A nanobody against a bacterial ATPase

A phenylalanine on a strand of the target, a bacterial ATPase, marks the site, with an acidic loop and a helical region nearby. All structures and binding outcomes here are computed, and none has been tested by experiment.

Target sequence: MYDKVNWPERYDPMTSAIYALNDIDVKAPPEVVWKLLVDAENWSSYFPPEDQVKILGGELELALGTQYSRVTVGFPMSLRVTEHKPFNRLSWETFVDGDETGSSAYHGWVITPTDDGCHVLSEETQQGPFFLEELGRKNPGALYRYHQDWVERLARAAEAEAAPRPA

Starting nanobody: QVQLQESGGGLVQAGGSLRLSCAASGRTDNIVAFAWFRQTPGKEREFVAAIILGSGSTLYADSVKGRLTISRGNAKNTVSLQMNVLKPDDTAVYYCAALDIEDDRFFLYWGQGTQVTVSS

Co-folded model of the target and the binder:
């Protein structure tokens, strides 16, 4: 039984038309996975589709209330961290720069210790015409596939960091 | 596989205008959006504008809003960038990008770029 994201009411999966849940078991401590997640300006070192990540407040890593930007598959995004519980939970709200439809997304991560390392869960809901009309309706599995690649690359990067170094 | 070719770059005086064009060829049936980016030496590539083909919706960077206009071209799988009231700061290589979604996978294709130079 996995702990879930703490959803704000407006982003509840039960009432959102677009929802993806992804998870993976990671053979690395929660602390290693956490470090990779909050070091957002270096995500492209293991997950290139999240490009040009820039933390806007001069902070070195994501913290509660941090605003940051990125380019996701060619679209500029503005994000704000809404939950930050070290080694456990990281969530943010997403807006598309220049979009006037009022579309937004909520993305959360939950890290739970296991006997062999940790379990990583990623959940996202999306709302509004930008996401629903252009992506969700024509390509209903695209968000799930995108985030599965993300969680797999995060897991492999964390396991590589945690492995004993050869000679 | 999608190939993109930009055209229309060149040298122009400040306050002048240029129209860039980008044509997509190859397997273009699943392109969902076009975008323009620009890059000056020593800096990261900067988003300029995008158009979503299904809805016709457009997005613009704040730095170009009101001066640059992205639109569908006259030919199929063509996008244009009308650039008005150009400033020396608009000098850059302009890249066309196309977002393709096939079998629930995102593919982002890039053109070779076209130089725009705005002189004082």
């Amino acid at each position: 039984m996995y702990d879930k994201v703490n959803w704000p009411e407006r982003y509840d999966p039960m009432t959102s038309a677009i929802y993806a849940l992804n998870d993976i078991d990671v053979k690395a401590p929660p602390e290693v996975v956490w470090k990779l997640l909050v070091d957002a300006e270096n995500w492209s070192s293991y997950f290139p589709p999240e490009d040009q990540v820039k933390i806007l407040g001069g902070e070195l890593e994501l913290a509660l209330g941090t605003q940051y930007s990125r380019v996701t598959v060619g679209f500029p995004m503005s994000l704000r961290v809404t939950e930050h519980k070290p080694f456990n939970r990281l969530s943010w709200e997403t807006f598309v720069d220049g979009d006037e439809t009022g579309s937004s997304a909520y993305h959360g991560w939950v890290i739970t210790p296991t006997d062999d390392g940790c379990h990583v869960l990623s959940e996202e809901t999306q709302q509004g015409p930008f996401f629903l009309e252009e992506l969700g309706r024509k390509n209903p599995g695209a968000l799930y596939r995108y985030h599965q690649d993300w969680v797999e690359r995060l897991a492999r990067a964390a396991e590589a960091e945690a492995a004993p170094r050869p000679a | 596989q999608v190939q993109l070719q930009e055209s229309g770059g060149g040298l122009v005086q400040a306050g002048g205008s240029l129209r860039l064009s980008c044509a997509a060829s190859g397997r273009t049936d699943n392109i969902v959006a076009f975008a323009w980016f620009r890059q000056t030496p020593g800096k990261e590539r900067e988003f300029v504008a995008a158009i979503i083909l299904g809805s016709g919706s457009t997005l613009y960077a704040d730095s170009v809003k009101g001066r640059l206009t992205i639109s569908r071209g006259n030919a199929k799988n063509t996008v244009s960038l009308q650039m008005n009231v150009l400033k020396p700061d608009d000098t850059a290589v302009y890249y066309c990008a196309a977002l393709d979604i096939e079998d629930d996978r995102f593919f982002l294709y890039w053109g070779q770029g076209t130089q725009v130079t705005v002189s004082s």

Numbering is sequential along each chain, rather than by an antibody scheme. Every mutation is in the binder, and each mutant is compared with its parent, the best design so far.

At the start, binder I52, L59 and L99 surround that phenylalanine, target F75. Binder F106 and L108 cover target V73, while framework residues F37 and F47 meet target V71, G74 and P76.

1. After L108->F, the binder is predicted to bind far more loosely. The CDR3 leucine lies against target V73 and G74, and the phenylalanine touches the same pair. The contacts do not explain the loss, though a rigid ring may fit poorly so close to the target backbone.

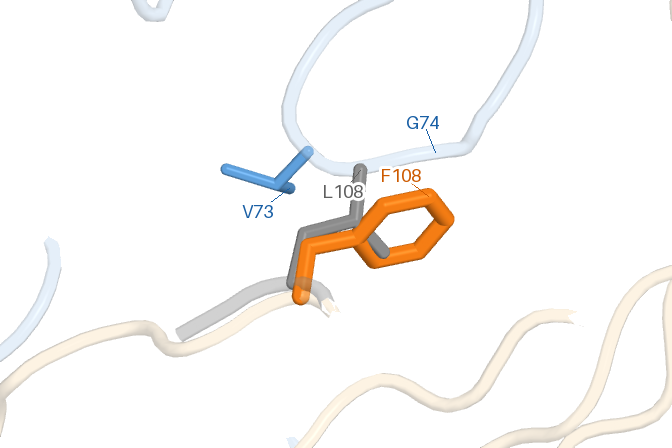
L108->F beside target V73 and G74, with the old side chain gray, the new one orange and target residues blue. Only one of the repeated predictions is pictured each time, with dashes for its possible hydrogen bonds; the text goes by what most predictions agree on, which may be fewer bonds.

2. Mutant L108->Q shows greatly diminished binding in the model. The leucine's contacts with target V73 and G74 give way to a complex that cannot be placed reliably. A polar amide is probably a poor cover for this nonpolar spot.

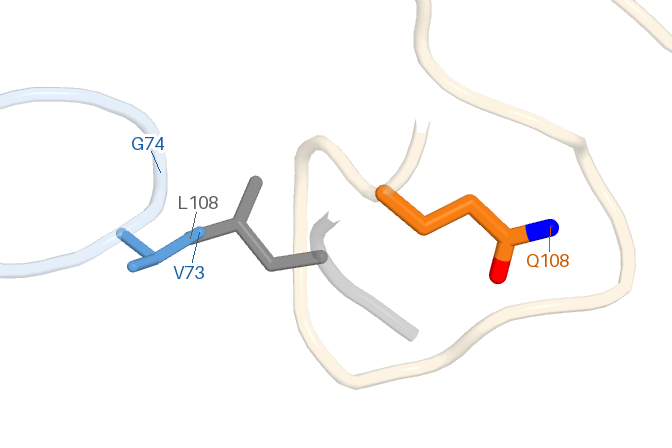
L108->Q with target V73 and G74.

3. The G54->A + T58->E + L99->A + F106->Y variant is severely impaired in predicted binding. No dependable pose emerges. Shortening L99 removes the atoms that meet target V73 and F75, a plausible cost, but the four mutations cannot be judged separately.

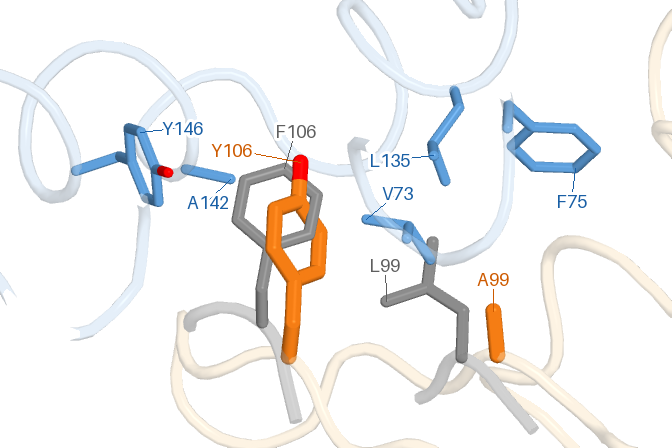
F106->Y and L99->A near target V73, F75, A142 and Y146.

4. D104->G probably makes a worse binder. The CDR3 aspartate hydrogen-bonds to the backbone of target G141 and rests against A142, whereas glycine only grazes A142 and R145. Binder S55 and R105 also lose their contacts with target E134 and R145. A new salt bridge from binder E44 to target K54 apparently does not compensate.

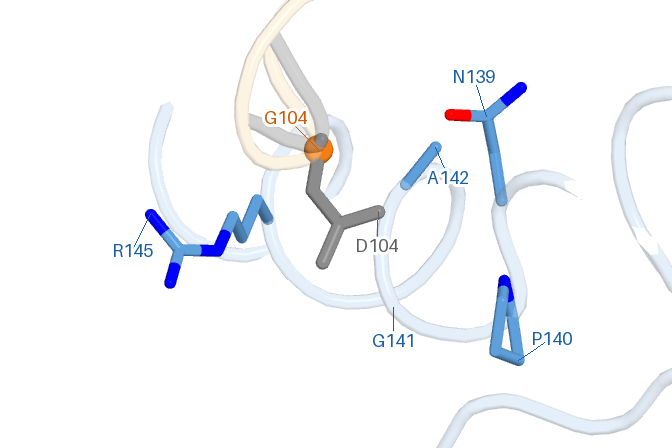
D104->G beside target G141, A142 and R145.

5. With V32->F + S57->R + D104->G + F106->Y, binding is expected to fall far below the parent's. Binder F32 newly reaches target F75, E134, L135 and K138, R57 pairs with target E133, and Y106 keeps the old ring's partners. The bond to target G141 is again missing and may contribute, but no single mutation can be blamed.

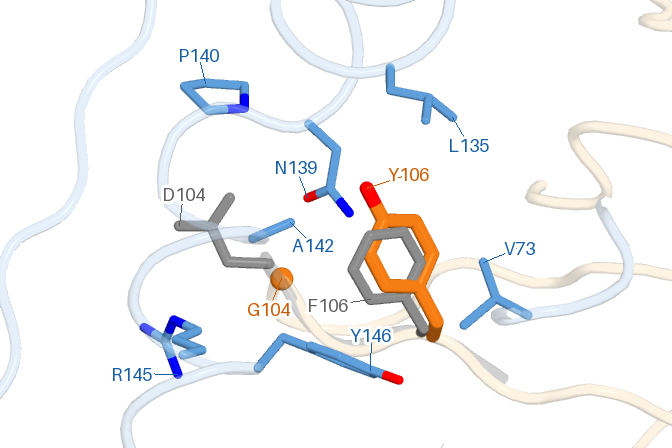
F106->Y and D104->G near target V73, A142, R145 and Y146.

6. After S57->R alone, the binder is predicted to bind tighter. The CDR2 serine has no steady partner, while arginine reaches target T101 and forms a salt bridge with E134. Length and positive charge both seem to suit this acidic area. The mutant becomes the parent.

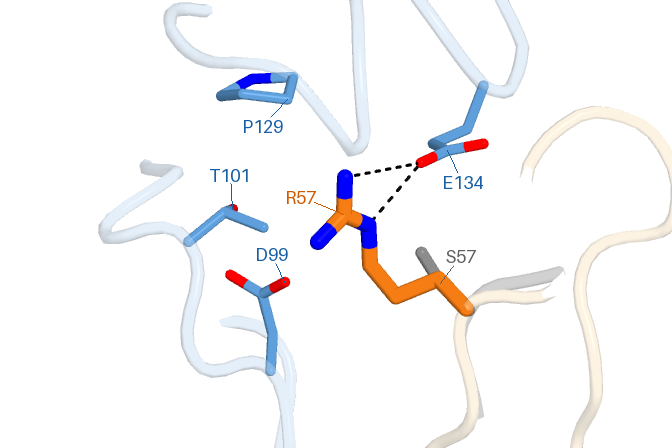
S57->R with target D99, T101 and E134.

7. Mutant S55->Q has its modelled binding preserved. The serine's hydrogen bond to target E134 becomes a simple side-chain contact, and binder E44 gains a hydrogen bond to target Q52. The serine's bond appears replaceable, but the parent stays.

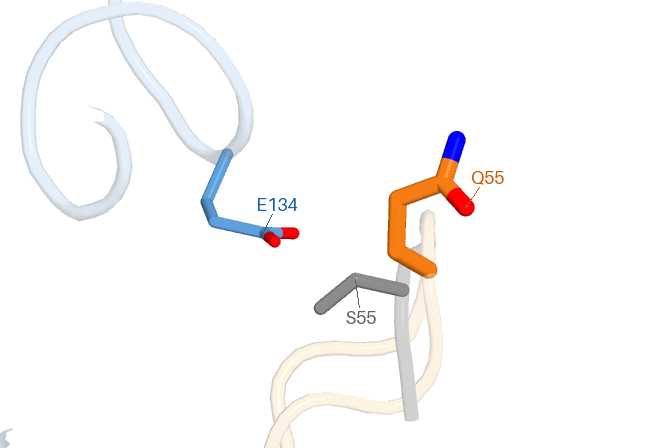
S55->Q beside target E134.

8. In predicted binding, the I101->L + D104->E + R105->D + F106->N variant is impaired. Binder L101 adds contacts with target L135, A142 and R145, and binder R105 no longer sets a like charge beside that arginine. However, positions 104 to 106 all disengage, probably giving up more at target G141, V73 and Y146 than is gained.

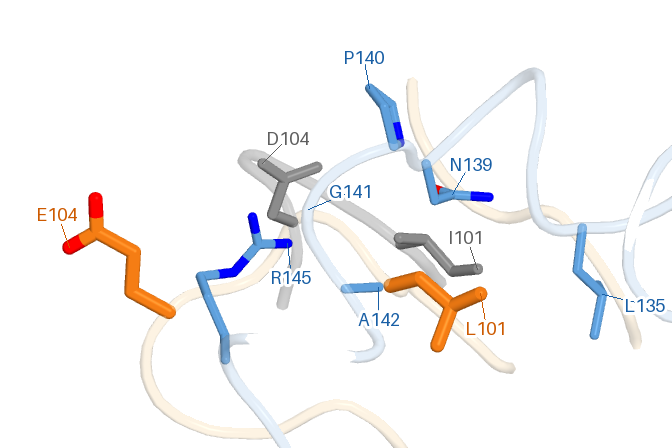
I101->L and D104->E near target L135, N139, G141 and R145.

9. L108->I is likely to give a much worse binder. Isoleucine keeps target V73 but misses G74, and binder D104 loses its bond to target G141. Since even an isomer is costly, leucine's particular shape seems to matter, perhaps by helping to seat CDR3.

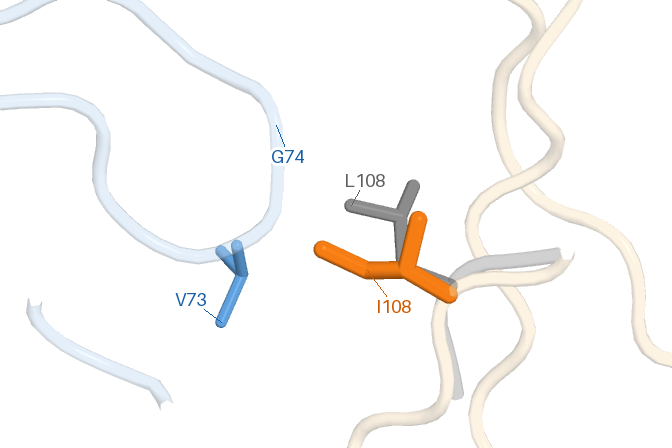
L108->I with target V73 and G74.

10. With R57->Y, binding is expected to stay level with the parent's. Tyrosine gives up the salt bridge to target E134, but hydrogen-bonds to D99 and the backbone of E100 and touches T101 and F130. A long hydrogen-bond donor thus appears to serve without a charge. Arginine is retained.

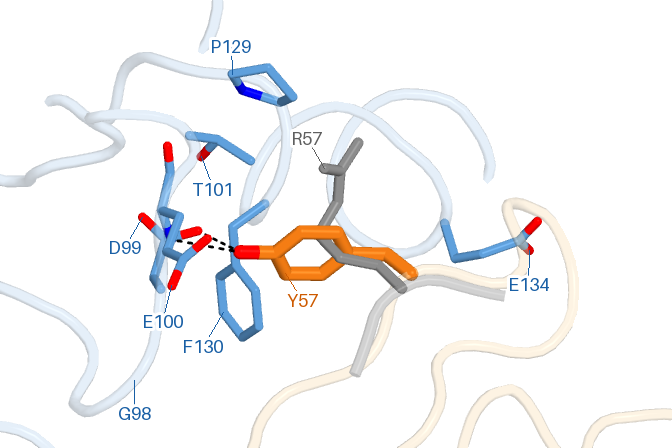
R57->Y among target D99, E100, T101, F130 and E134.

11. After A33->S, the model predicts tighter binding. Either side chain at this CDR1 position only brushes target F75, but binder A50 now meets that ring. The benefit may be indirect, as no hydrogen bond from the serine to the target explains it. S33 joins R57 in the parent.

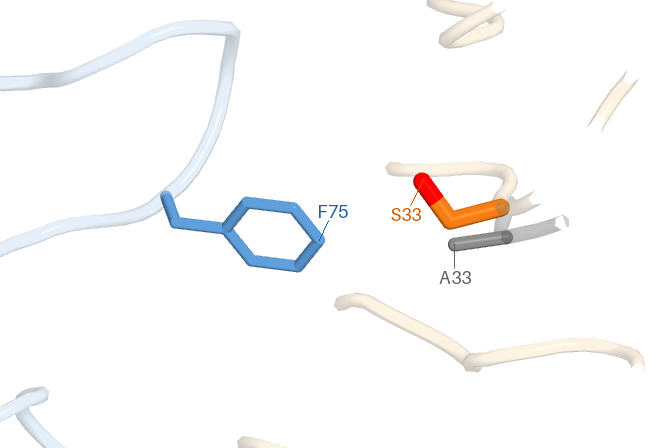
A33->S beside target F75.

12. Mutant G54->F + S55->Y + D104->S + F106->K shows sharply diminished predicted binding. Its placement on the target is uncertain. It adds two bulky rings near target E134, removes the aspartate at target G141 and puts a charge in place of the ring against V73 and Y146. Any of these could be responsible.

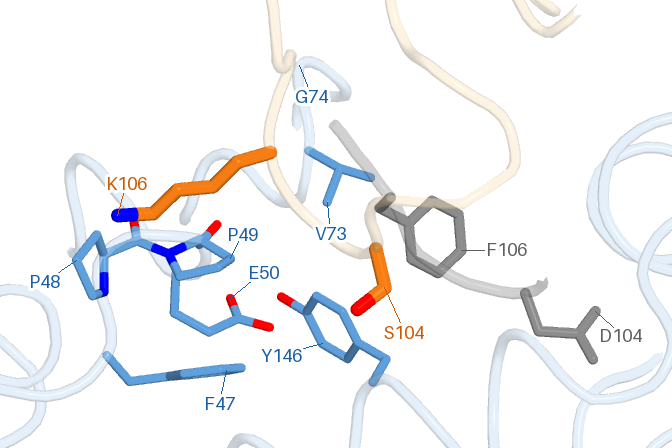
D104->S and F106->K, laid onto the parent's pose, near target V73, G74 and Y146.

13. Computed binding of the V32->N variant is essentially unchanged. Valine makes glancing contact with target L135, and asparagine does the same with E134. Neither engages firmly, which may explain the tolerance, and the mutation is not kept.

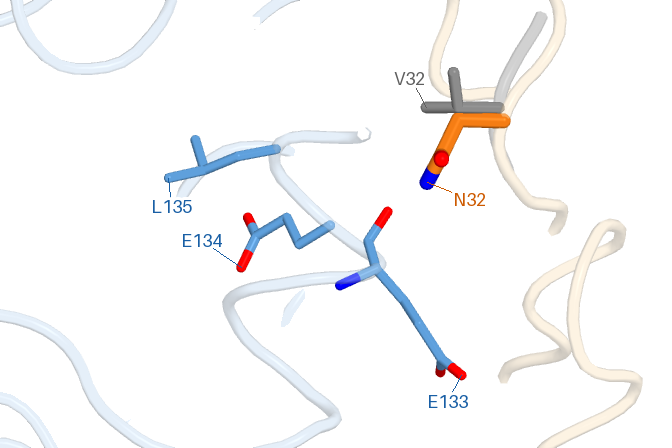
V32->N near target E133, E134 and L135.

14. L99->I probably weakens binding. In this parent the CDR3 leucine rests on target V73, while isoleucine contacts F75 instead. Binder S33 gains contact with that ring and A50 loses it. Branching nearer the backbone may cost the reach to V73.

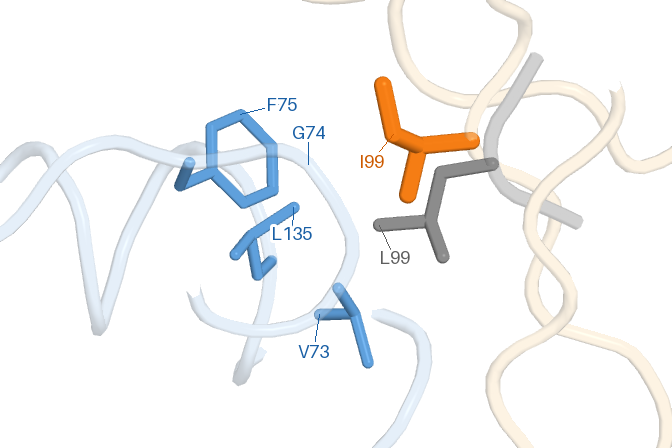
L99->I with target V73, G74 and F75.

15. With L99->Y, binding is expected to match the parent's. Tyrosine keeps target V73 and adds G74, but the pose shifts. Binder S33 gains a hydrogen bond to the target V73 backbone, while binder R45 loses its backbone bond to target Q52. The exchanges seem to balance, and leucine stays.

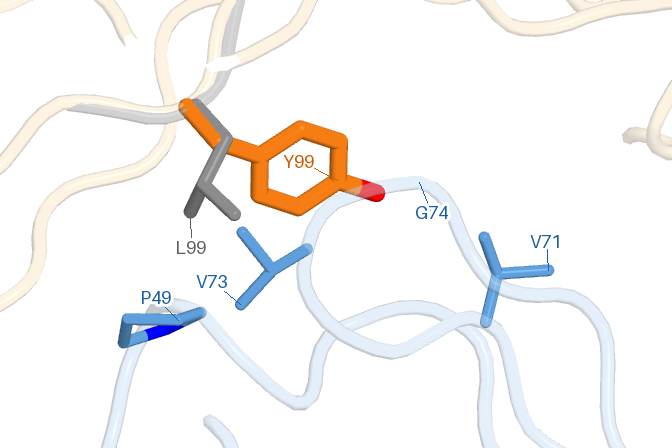
L99->Y near target V71, V73 and G74, with the parent laid onto the new pose.

16. After D104->I, the binder is predicted to bind far more weakly. No reliable pose is found. Like glycine, isoleucine has no side-chain group to hydrogen-bond with the target G141 backbone, and its branched bulk may also crowd the site.

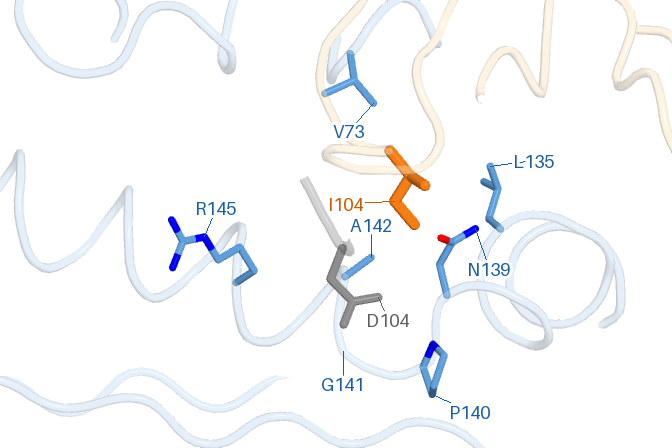
D104->I, laid onto the parent's pose, near target N139, G141, A142 and R145.

17. Mutant G54->D + E102->P + R105->Y + F106->Y has its predicted binding preserved. Binder D54 forms a salt bridge with target K138, and Y105 replaces a like-charge encounter with packing against target R145 and a hydrogen bond to D149. Binder Y106 keeps the old contacts, and P102 makes no steady ones. The contacts leave the lack of gain unexplained, and the parent stands.

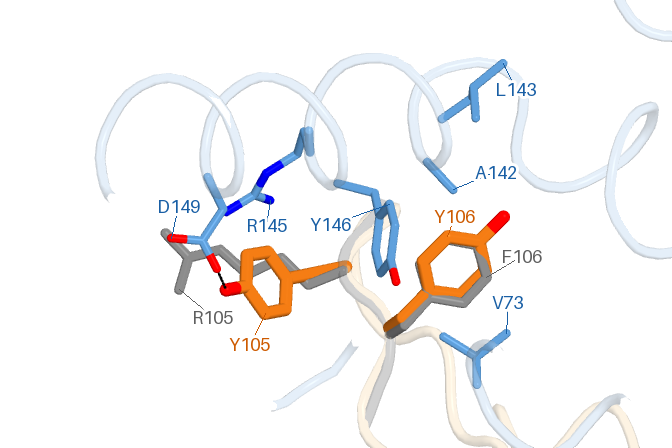
F106->Y and R105->Y with target V73, R145, Y146 and D149.

18. The V32->N + I52->F + G54->E + F106->Y variant is improved in predicted binding. Binder E54 forms salt bridges with both target R137 and K138, and N32 hydrogen-bonds to the target E134 backbone. Binder F52 presents a larger surface to the same partners, target F75, F130 and E134, while Y106 retains target V73, A142 and Y146. The backbones of binder D103 and D104 also gain bonds to target N139. V32->N was neutral alone, so the credit stays with the combination, which is carried forward.

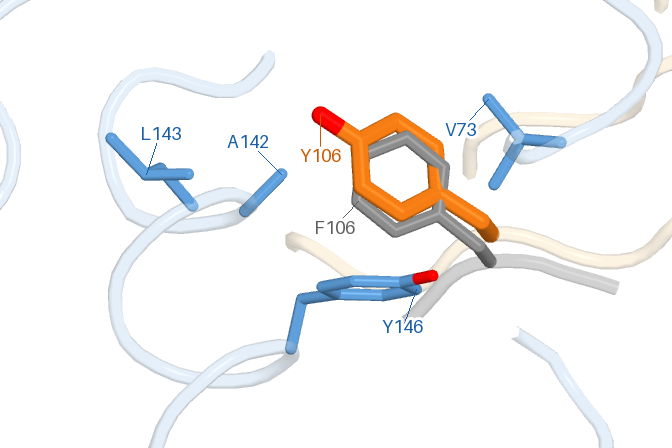
F106->Y with target V73, A142, L143 and Y146.

This last mutant is the best design overall, carrying V32->N + A33->S + I52->F + G54->E + S57->R + F106->Y. Its interface is modelled with confidence, and it is predicted to bind far better than the starting nanobody.

Final sequence: QVQLQESGGGLVQAGGSLRLSCAASGRTDNINSFAWFRQTPGKEREFVAAIFLESGRTLYADSVKGRLTISRGNAKNTVSLQMNVLKPDDTAVYYCAALDIEDDRYFLYWGQGTQVTVSS

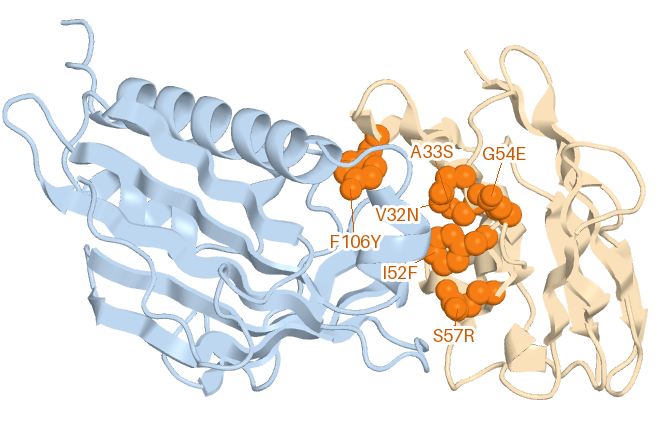
The final complex, with the target pale blue, the binder pale orange and the side chains that differ from the start as orange spheres.

The predictions favor a nonpolar cover over target V73, G74 and F75. On the binder, this means leucine specifically at 108, a residue that reaches target V73 at 99 (leucine or tyrosine), and an aromatic ring at 106. Binder F37, F47, A50 and F52 complete the cover in the final model, with serine preferred to alanine at nearby position 33.

Around this core, they favor aspartate at binder 104 for the target G141 backbone, and arginine or tyrosine at binder 57 for the acidic area around target D99 and E134. Glutamate at binder 54 complements target R137 and K138, although its benefit is seen only in combination. Binder positions 32 and 55 tolerate the amides tested.

The changes to avoid are phenylalanine, glutamine or isoleucine at binder 108, isoleucine at 99, and glycine or isoleucine at 104. Non-aromatic residues at 106 are also suspect, though they appear only alongside other mutations.